User: A tryptophan lies on the helical face of this target, a DUF3606 domain-containing protein from Rhizobiaceae, with aliphatic and charged side chains nearby. I want to follow an antibody Fv against that face, edit by edit.

The target sequence: MSAVNERIEMVYQSAHWQAQGVLIQACEECWSADQIAQAAREWHRTRELLALSKRWREKVRPAGFR

The starting Fv: VH: QVQLQESGPGLVKPSETLSLTCTVSGGPVLSSDNFLGWIRQPPGKGLEWIGSIFSNRITRYNPSLKSRVTISVDTSKNQFSLKMNSMTAADTAVYYCARESYGTDDSSGNPKHKPIDYWGQGTLVTVSS VL: QSALTQPPSVSGAPGQRVAISCTGSSADDGDADPVHWYQQLPRTAPKLLIYGGSNRPSGVPDRFSGSQSGTSASLVITGLQPEDEADYFCQSFELSRFRSVFGTGTKVTVL

The two are predicted to dock like this:
């Protein structure tokens, strides 16, 4: 259970770093405003998924055992 | 407790290269949750972001400085560095190294980009003949 | 060259309320980039005061508060104290350009 949640968090961490790399590339290479906006939306989406995965890992711990 | 300390020369001649190092203590120089940056402040003026290096080692620079700035990291020494070429009198400033934190900051999972939570003490760099 | 706009100075007597505006931050599809605030006492490094528009770190007095609506943010100091005389800077990370941007700075004077 906790090992599965850690692997899910690692998957979302990797996805967020990939989205960040795309956004950085779009800014460096001066992609169109629409393309930069799309990369920024993906950056936000993956950040929210990563935050959710961290909250799920916290929720599976018993309250008295942190 | 994380601490940052700048080191380097306080005097640089015009046209020469500034080289500064920031030593990080109390934690690793790179982690997945923070960015490292350089910021400067000319005497009596505001703060200017120079550039940052991210946990995946990609760098971003202020466009007005990009052509002459390099930021690098040395994890074996727990340090990161700034090099700035072609210094002029306009580059006279206090230079700060800094660390930004990134991640969720409340139990609702609201994803907030955390600010610069650690600053070095600053080092004055004067560009003079 | 891009900087967030702040008034150059504000002043107040001890115990009064002062407010500092910060305008020109960015938003992306309704998600405003968070604005952060720093206090810089004379001859010292900036210190984090408010983050994420309105959050106060541990150790910052509750007379400091922040708010943010879209691309505008405000720092409020109530019960102004002599030690609050400092420079105050806002800052945001501009996501659509993947870069950090500081405000122009505000000098707070305690009369």
């Amino acid at each position: 259970m906790s090992a599965v949640n850690e692997r899910i968090e690692m998957v979302y961490q990797s996805a967020h770093w990939q989205a960040q790399g795309v956004l950085i590339q779009a800014c460096e290479e001066c992609w169109s405003a629409d393309q930069i906006a799309q990369a920024a939306r993906e950056w936000h989406r993956t950040r929210e998924l990563l935050a959710l995965s961290k909250r799920w890992r916290e929720k599976v711990r018993p309250a008295g055992f942190r | 407790q994380v601490q940052l300390q700048e080191s380097g020369p306080g005097l640089v001649k015009p046209s020469e290269t500034l080289s500064l190092t920031c030593t990080v203590s109390g934690g690793p120089v790179l982690s997945s949750d923070n960015f490292l940056g350089w910021i400067r402040q000319p005497p009596g003026k505001g703060l200017e972001w120079i550039g940052s290096i991210f946990s995946n080692r990609i760098t971003r620079y202020n466009p007005s400085l990009k052509s002459r700035v390099t930021i690098s990291v040395d994890t074996s020494k727990n340090q990161f560095s700034l090099k700035m070429n072609s210094m002029t009198a306009a580059d006279t400033a206090v230079y700060y190294c800094a660390r930004e934190s990134y991640g969720t900051d409340d139990s609702s999972g609201n994803p907030k980009h955390k600010p610069i939570d650690y600053w070095g003490q600053g080092t004055l760099v004067t560009v003079s003949s | 060259q891009s900087a967030l706009t702040q008034p150059p100075s504000v002043s107040g007597a001890p115990g009064q309320r002062v407010a500092i505006s910060c305008t020109g931050s960015s938003a992306d599809d309704g998600d405003a980039d968070p604005v952060h605030w720093y206090q810089q006492l004379p001859r010292t490094a900036p210190k984090l005061l408010i983050y994420g528009g309105s959050n106060r770190p541990s150790g910052v007095p509750d007379r400091f508060s922040g708010s943010q609506s879209g691309t505008s943010a405000s720092l409020v100091i109530t019960g102004l104290q002599p030690e609050d005389e400092a420079d105050y800077f806002c800052q945001s990370f501009e996501l659509s350009r993947f870069r950090s941007v500081f405000g122009t700075g505000t000098k707070v004077t305690v009369l």

Model: Every structure and binding outcome here is predicted, and none is measured. Numbering is sequential along each chain. Antibody residues are marked VH or VL, and unmarked residues belong to the target. Each mutant is compared with the baseline, the best design up to that point.

User: The first mutant combines VH E100→H, VL R97→E and VL F98→L. VH E100 has no steady contact, VL R97 grazes C27, and VL F98 rests against Q20, L23 and I24. What happens?

Model: The combination is predicted to impair binding, and no reliable pose emerges. Leucine may cover that hydrophobic patch less fully, but the three effects cannot be separated.

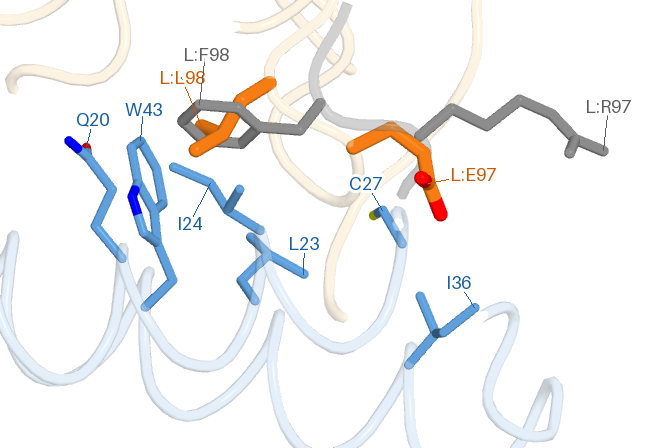
VL F98→L and VL R97→E on the baseline pose near Q20, L23, I24 and C27, with old side chains gray, new ones orange and target residues blue. The close-ups each come from a single predicted structure, whose polar contacts are dashed; some don't hold up in repeat predictions, and the text doesn't count them.

User: VH R60, in CDR-H2, lies against E28 and forms a salt bridge with it. What about VH R60→L?

Model: This is predicted to be damaging, with the Fv's placement left uncertain. Leucine cannot pair with a carboxylate, which probably explains the loss.

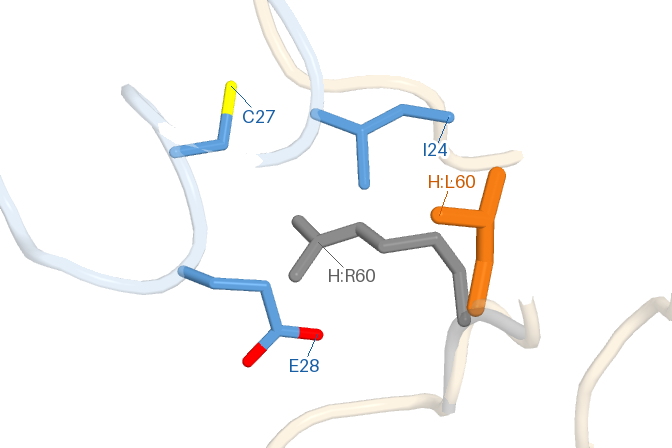
VH R60→L on the baseline pose, beside I24, C27 and E28.

User: Next come VH T104→L, VH S108→Y and VL L95→Y. VH T104 has no stable contact, VH S108 makes a backbone hydrogen bond with R55, and VL L95 nestles among L23, A40, W43 and H44.

Model: They are predicted to be tolerated, with about the same result, so the baseline stays. The pose changes, however: VL Y95 meets W17 and makes a backbone hydrogen bond with Q20, while neither new VH residue holds a contact. Tyrosine therefore need not fit the original pocket.

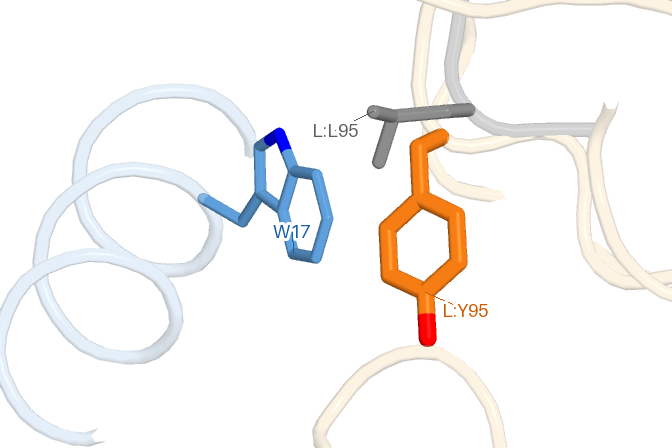
VL L95→Y near W17, with the baseline laid onto the mutant's pose.

User: And VH L30→S, VH L36→S and VH I58→G? Of these, only VH I58 steadily touches the target, at I24.

Model: Binding is predicted to be impaired, and the model finds no dependable arrangement. Glycine removes a hydrophobic partner for I24, and the leucines may also support the antibody's own structure.

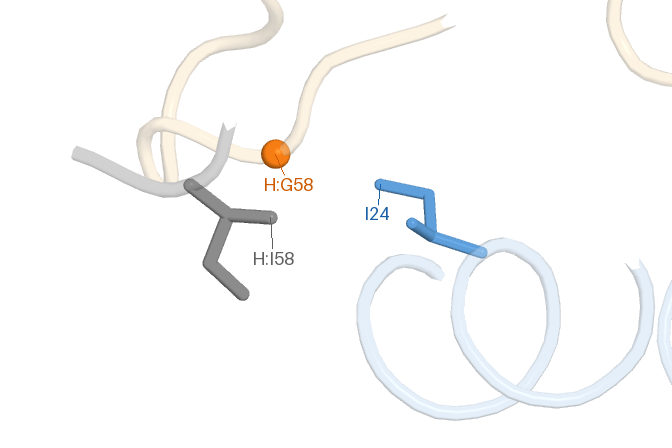
VH I58→G beside I24.

User: VL D28, in CDR-L1, only brushes A40 and H44. How does VL D28→Y fare?

Model: It is predicted to improve binding and enters the baseline. The ring lies against A40 and H44, and the tyrosine hydrogen-bonds to H44. It plausibly fills space that the short aspartate leaves open.

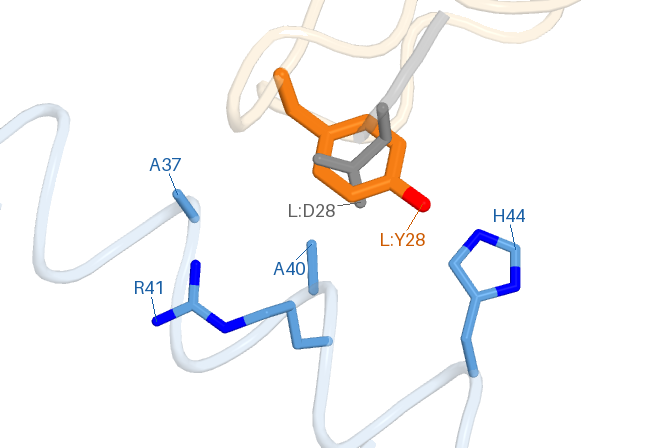
VL D28→Y among A37, A40, R41 and H44.

User: What does VL R97→L do, given that this CDR-L3 arginine just skims C27?

Model: The edit is predicted to be severely damaging, leaving no trustworthy pose. So faint a contact does not explain so large a loss.

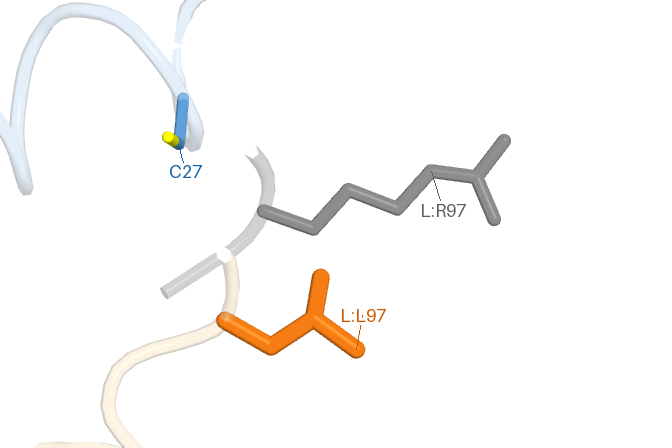
VL R97→L next to C27.

User: VH R60→N puts a neutral polar group in place of the salt bridge to E28. What is the result?

Model: It is predicted to impair binding greatly, and the complex is poorly defined. Asparagine can hydrogen-bond, but it lacks the charge and reach that E28 seems to need.

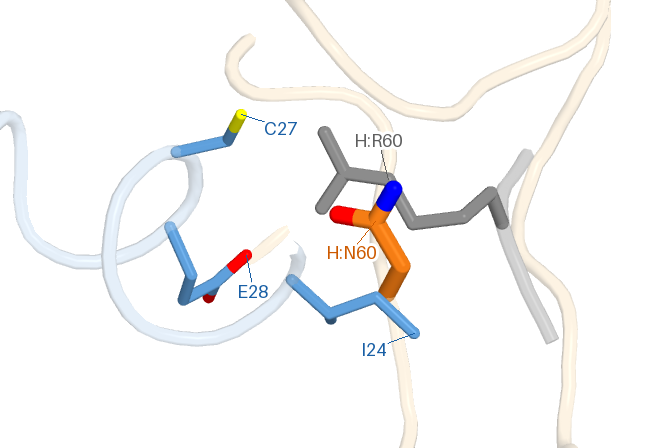
VH R60→N near I24, C27 and E28.

User: And VL R97→V, again at the light contact with C27?

Model: Valine too is predicted to be very damaging, without a convincing pose. The arginine may help shape its loop or balance charge, though the target contacts establish neither.

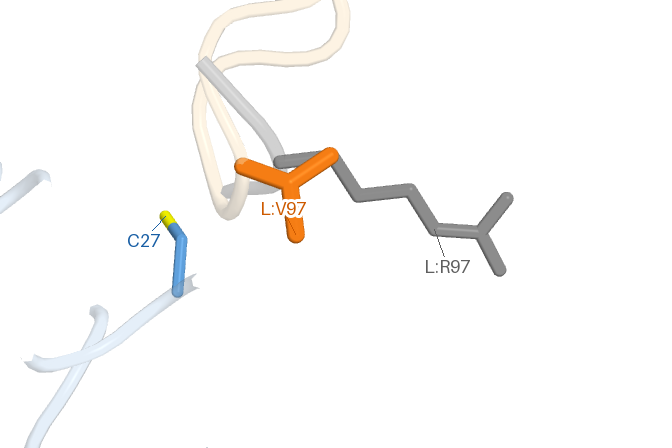
VL R97→V on the baseline pose, next to C27.

User: Take VH S32→N, VH I58→F and VH R60→E together. The old residues hydrogen-bond to K54, lean on I24 and pair with E28, respectively.

Model: This set is predicted to impair binding sharply, and its docking is unresolved. A glutamate facing E28 should be repelled, in keeping with the other losses at VH 60, but the companion edits could contribute.

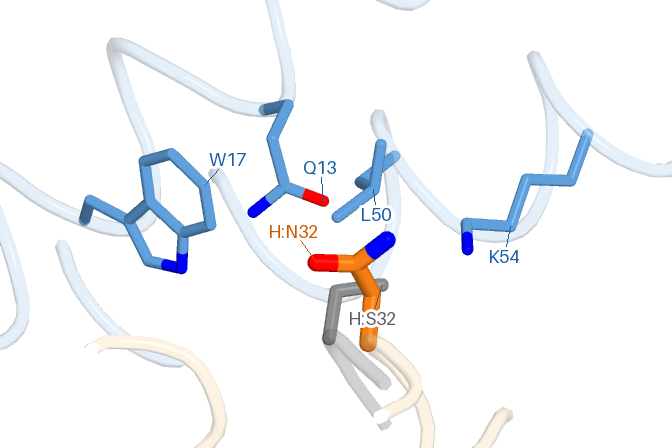
VH S32→N on the baseline pose, amid Q13, W17, L50 and K54.

User: What about VH S32→R alone, replacing the CDR-H1 serine that hydrogen-bonds to K54?

Model: It is predicted to be damaging. Arginine gains a salt bridge with E9 and touches Q13 and W17, but brings positive charge close to K54. That repulsion and the lost hydrogen bond may outweigh the gains.

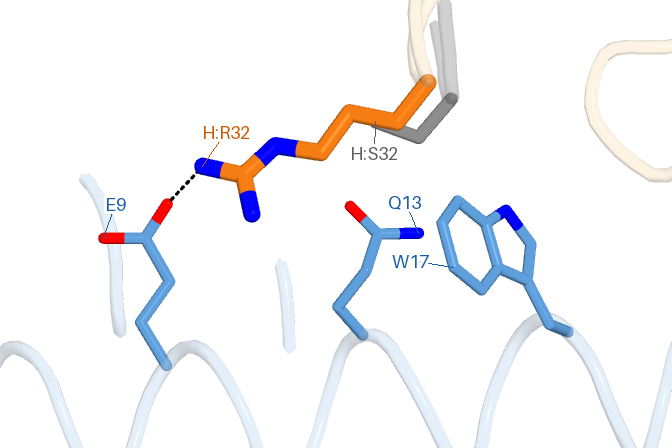
VH S32→R near E9, Q13 and W17, with the baseline laid onto the mutant's pose.

User: VH R60→P also edits the salt-bridge partner of E28. How does it compare?

Model: Proline is predicted to impair binding. The Fv adopts another pose, in which VH P60 has no lasting target contact. Again the missing charge pair is a likely cause, perhaps with added backbone strain.

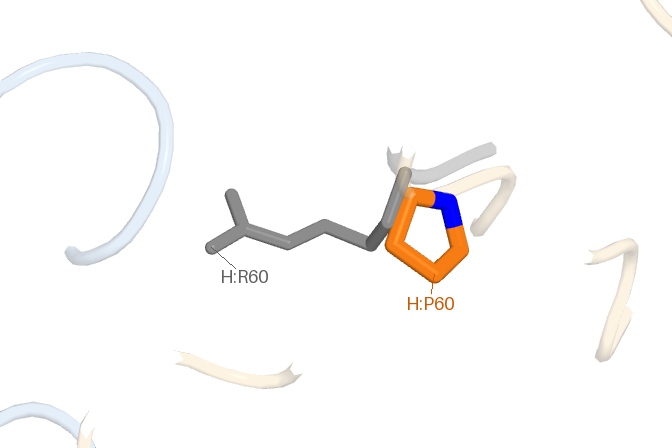
VH R60→P, with the baseline laid onto the mutant's pose and no target residue close enough to draw.

User: VL S96 makes glancing contact with C27 and I36. What comes of VL S96→T?

Model: The prediction is that it is advantageous, and it joins the baseline. Threonine settles against I36, and elsewhere VH K112 gains contact with H44. The extra methyl probably suits the nonpolar isoleucine.

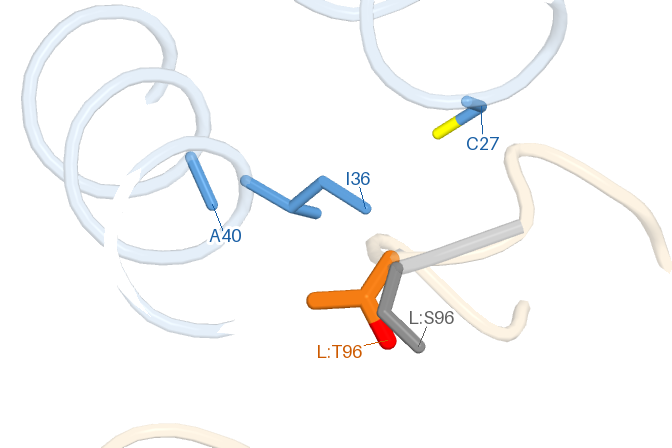
VL S96→T among C27, I36 and A40.

User: VL F98 now sits against Q20, L23, I24 and W43. What about VL F98→W?

Model: Tryptophan is predicted to be highly damaging, and no clear binding mode remains. The larger ring may not fit a space that phenylalanine already fills.

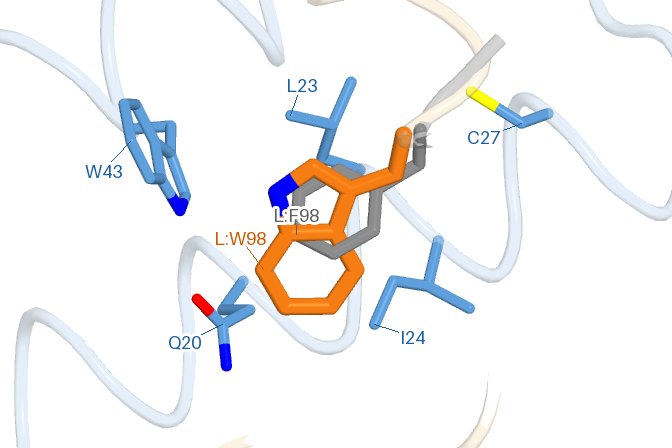
VL F98→W on the baseline pose, surrounded by Q20, L23, I24, C27 and W43.

User: Consider VH P111→L, VH K114→H and VL Y28→N. VH P111 contacts R47 and E48, with a backbone hydrogen bond to R47. VH K114 presses against the like-charged R47, and VL Y28 covers A40 and H44, hydrogen-bonding to the latter.

Model: Together they are predicted to impair binding heavily, with no credible pose. Losing proline could loosen CDR-H3, but this mutant cannot single out a cause.

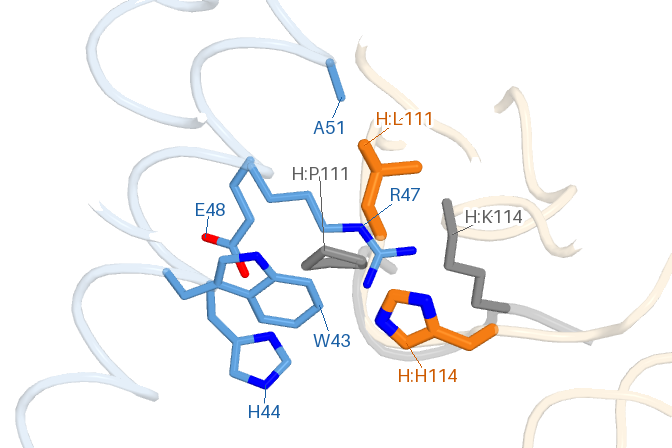
VH P111→L and VH K114→H near W43, H44, R47, E48 and A51.

User: How about VH N56→A, VH K114→M and VL Y28→R? VH N56 touches W17 and hydrogen-bonds to Q20, while the other two contact R47 and A40/H44 as before.

Model: The trio is predicted to be strongly damaging, and the Fv cannot be placed reliably. Alanine gives up the hydrogen bond to Q20, and the arginine adds positive charge near a basic stretch of helix. Either might matter.

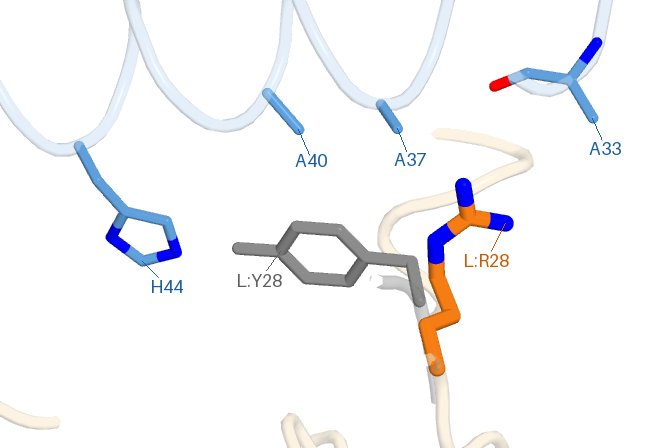
VL Y28→R on the baseline pose, near A33, A37, A40 and H44.

User: Then there are VH S55→T, VL Y28→F and VL R97→Y. The old residues hydrogen-bond to W17, engage A40 and H44, and graze C27, respectively.

Model: Binding is predicted to be badly impaired, with the pose in doubt. Phenylalanine cannot keep the hydroxyl bond to H44, but replacing VL R97 is costly alone in other mutants and could be enough here.

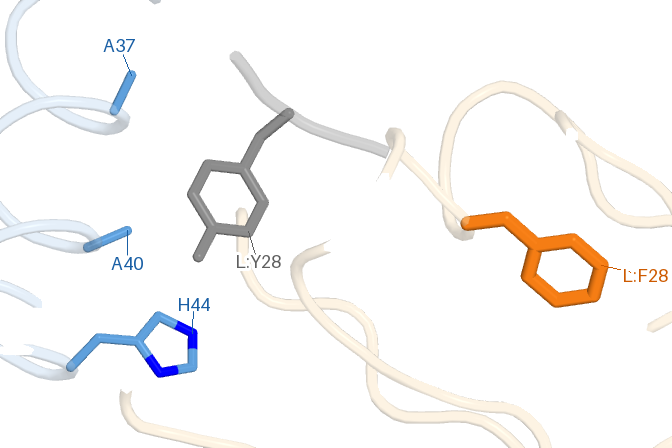
VL Y28→F on the baseline pose, beside A37, A40 and H44.

User: What about VH S55→G, VH D105→Y and VL Y28→N? VH S55 bonds to W17, VH D105 has no steady contact, and VL Y28 still meets A40 and H44.

Model: This mutant is predicted to be advantageous and becomes the baseline. VL N28 lies against A37 and hydrogen-bonds to its backbone. VH G55 only brushes W17, and VH Y105 grazes A51 and R55. Elsewhere, VH Y102 gains a hydrogen bond to Q20, and VL D29 gains contact with R41. The loops may seat better overall, though no single edit can take the credit.

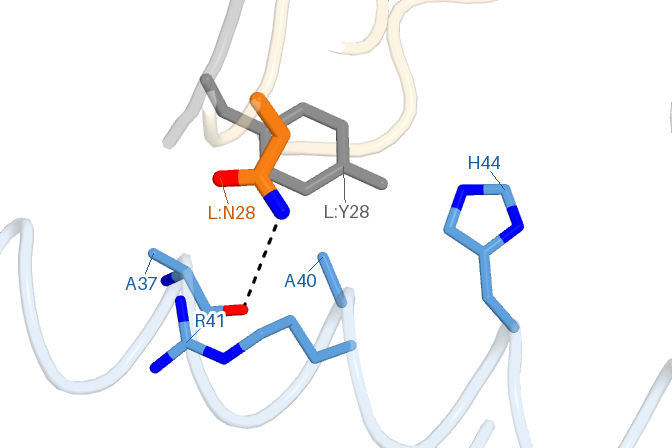
VL Y28→N among A37, A40, R41 and H44.

User: And VH I58→K, VH K114→H and VL L95→V? VH I58 rests on I24, VH K114 has no stable contact in this baseline, and VL L95 touches L23, A40, W43 and H44.

Model: The three are predicted to improve binding and are carried forward. VH K58 still meets I24, presumably through its aliphatic stem, VH H114 hydrogen-bonds to R47, and VL V95 keeps A40, W43 and H44. VH F54 gains contact with I24, and VH N56 with Q20. The VH D33 salt bridge to R47 disappears, as do the hydrogen bonds from VH Y102 to Q20 and VL N28 to A37. Which exchange drives the gain is unclear.

Both VH K114→H and VL Y28→N have now appeared in improved mutants. That casts suspicion on VH P111→L for their earlier joint loss, although the backgrounds differ.

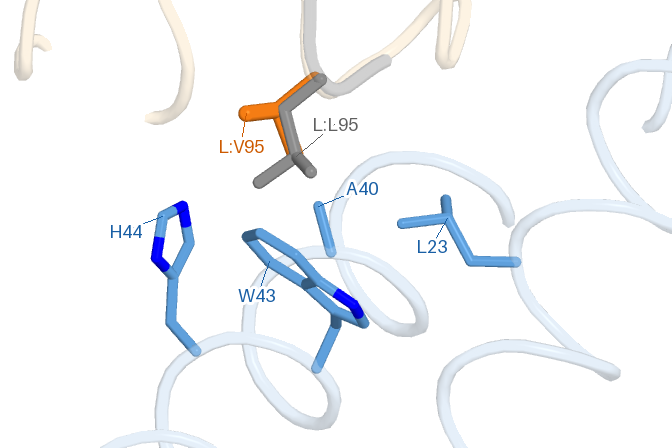
VL L95→V among L23, A40, W43 and H44.

User: Which design is best overall?

Model: That last mutant, which is predicted to bind far better than the start and has a confidently modelled interface. It carries VH S55→G, VH I58→K, VH D105→Y, VH K114→H, VL D28→N (by way of tyrosine), VL L95→V and VL S96→T.

Its sequence: VH: QVQLQESGPGLVKPSETLSLTCTVSGGPVLSSDNFLGWIRQPPGKGLEWIGSIFGNRKTRYNPSLKSRVTISVDTSKNQFSLKMNSMTAADTAVYYCARESYGTYDSSGNPKHHPIDYWGQGTLVTVSS VL: QSALTQPPSVSGAPGQRVAISCTGSSANDGDADPVHWYQQLPRTAPKLLIYGGSNRPSGVPDRFSGSQSGTSASLVITGLQPEDEADYFCQSFEVTRFRSVFGTGTKVTVL

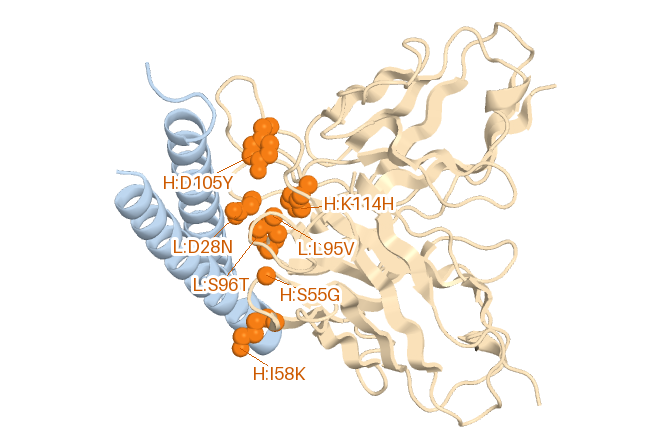
The final complex, with the target pale blue, the Fv pale orange and side chains that differ from the start as orange spheres.

User: So what does this target want from a binder?

Model: The predictions favor a closely fitted hydrophobic center: phenylalanine at VL 98 against L23, I24 and W43, an aliphatic residue at VL 95 against A40, W43 and H44, and threonine at VL 96 on I36. VH F54 and VH K58 cover I24, while VH Y102 and VH P111 flank R47.

Around that center, they favor complementary charges and hydrogen bonds. VH R60 and framework VH K66 pair with E28, and VL D29 with R41. VH S32 bonds to K54, VH N56 to Q20, and VH H114 to R47. VL 28 can hold tyrosine or, in the right company, asparagine.

They argue against removing the arginine at VH 60, enlarging VL F98 to tryptophan, or placing positive charge beside K54. They also favor keeping VL R97, even though it hardly touches the target.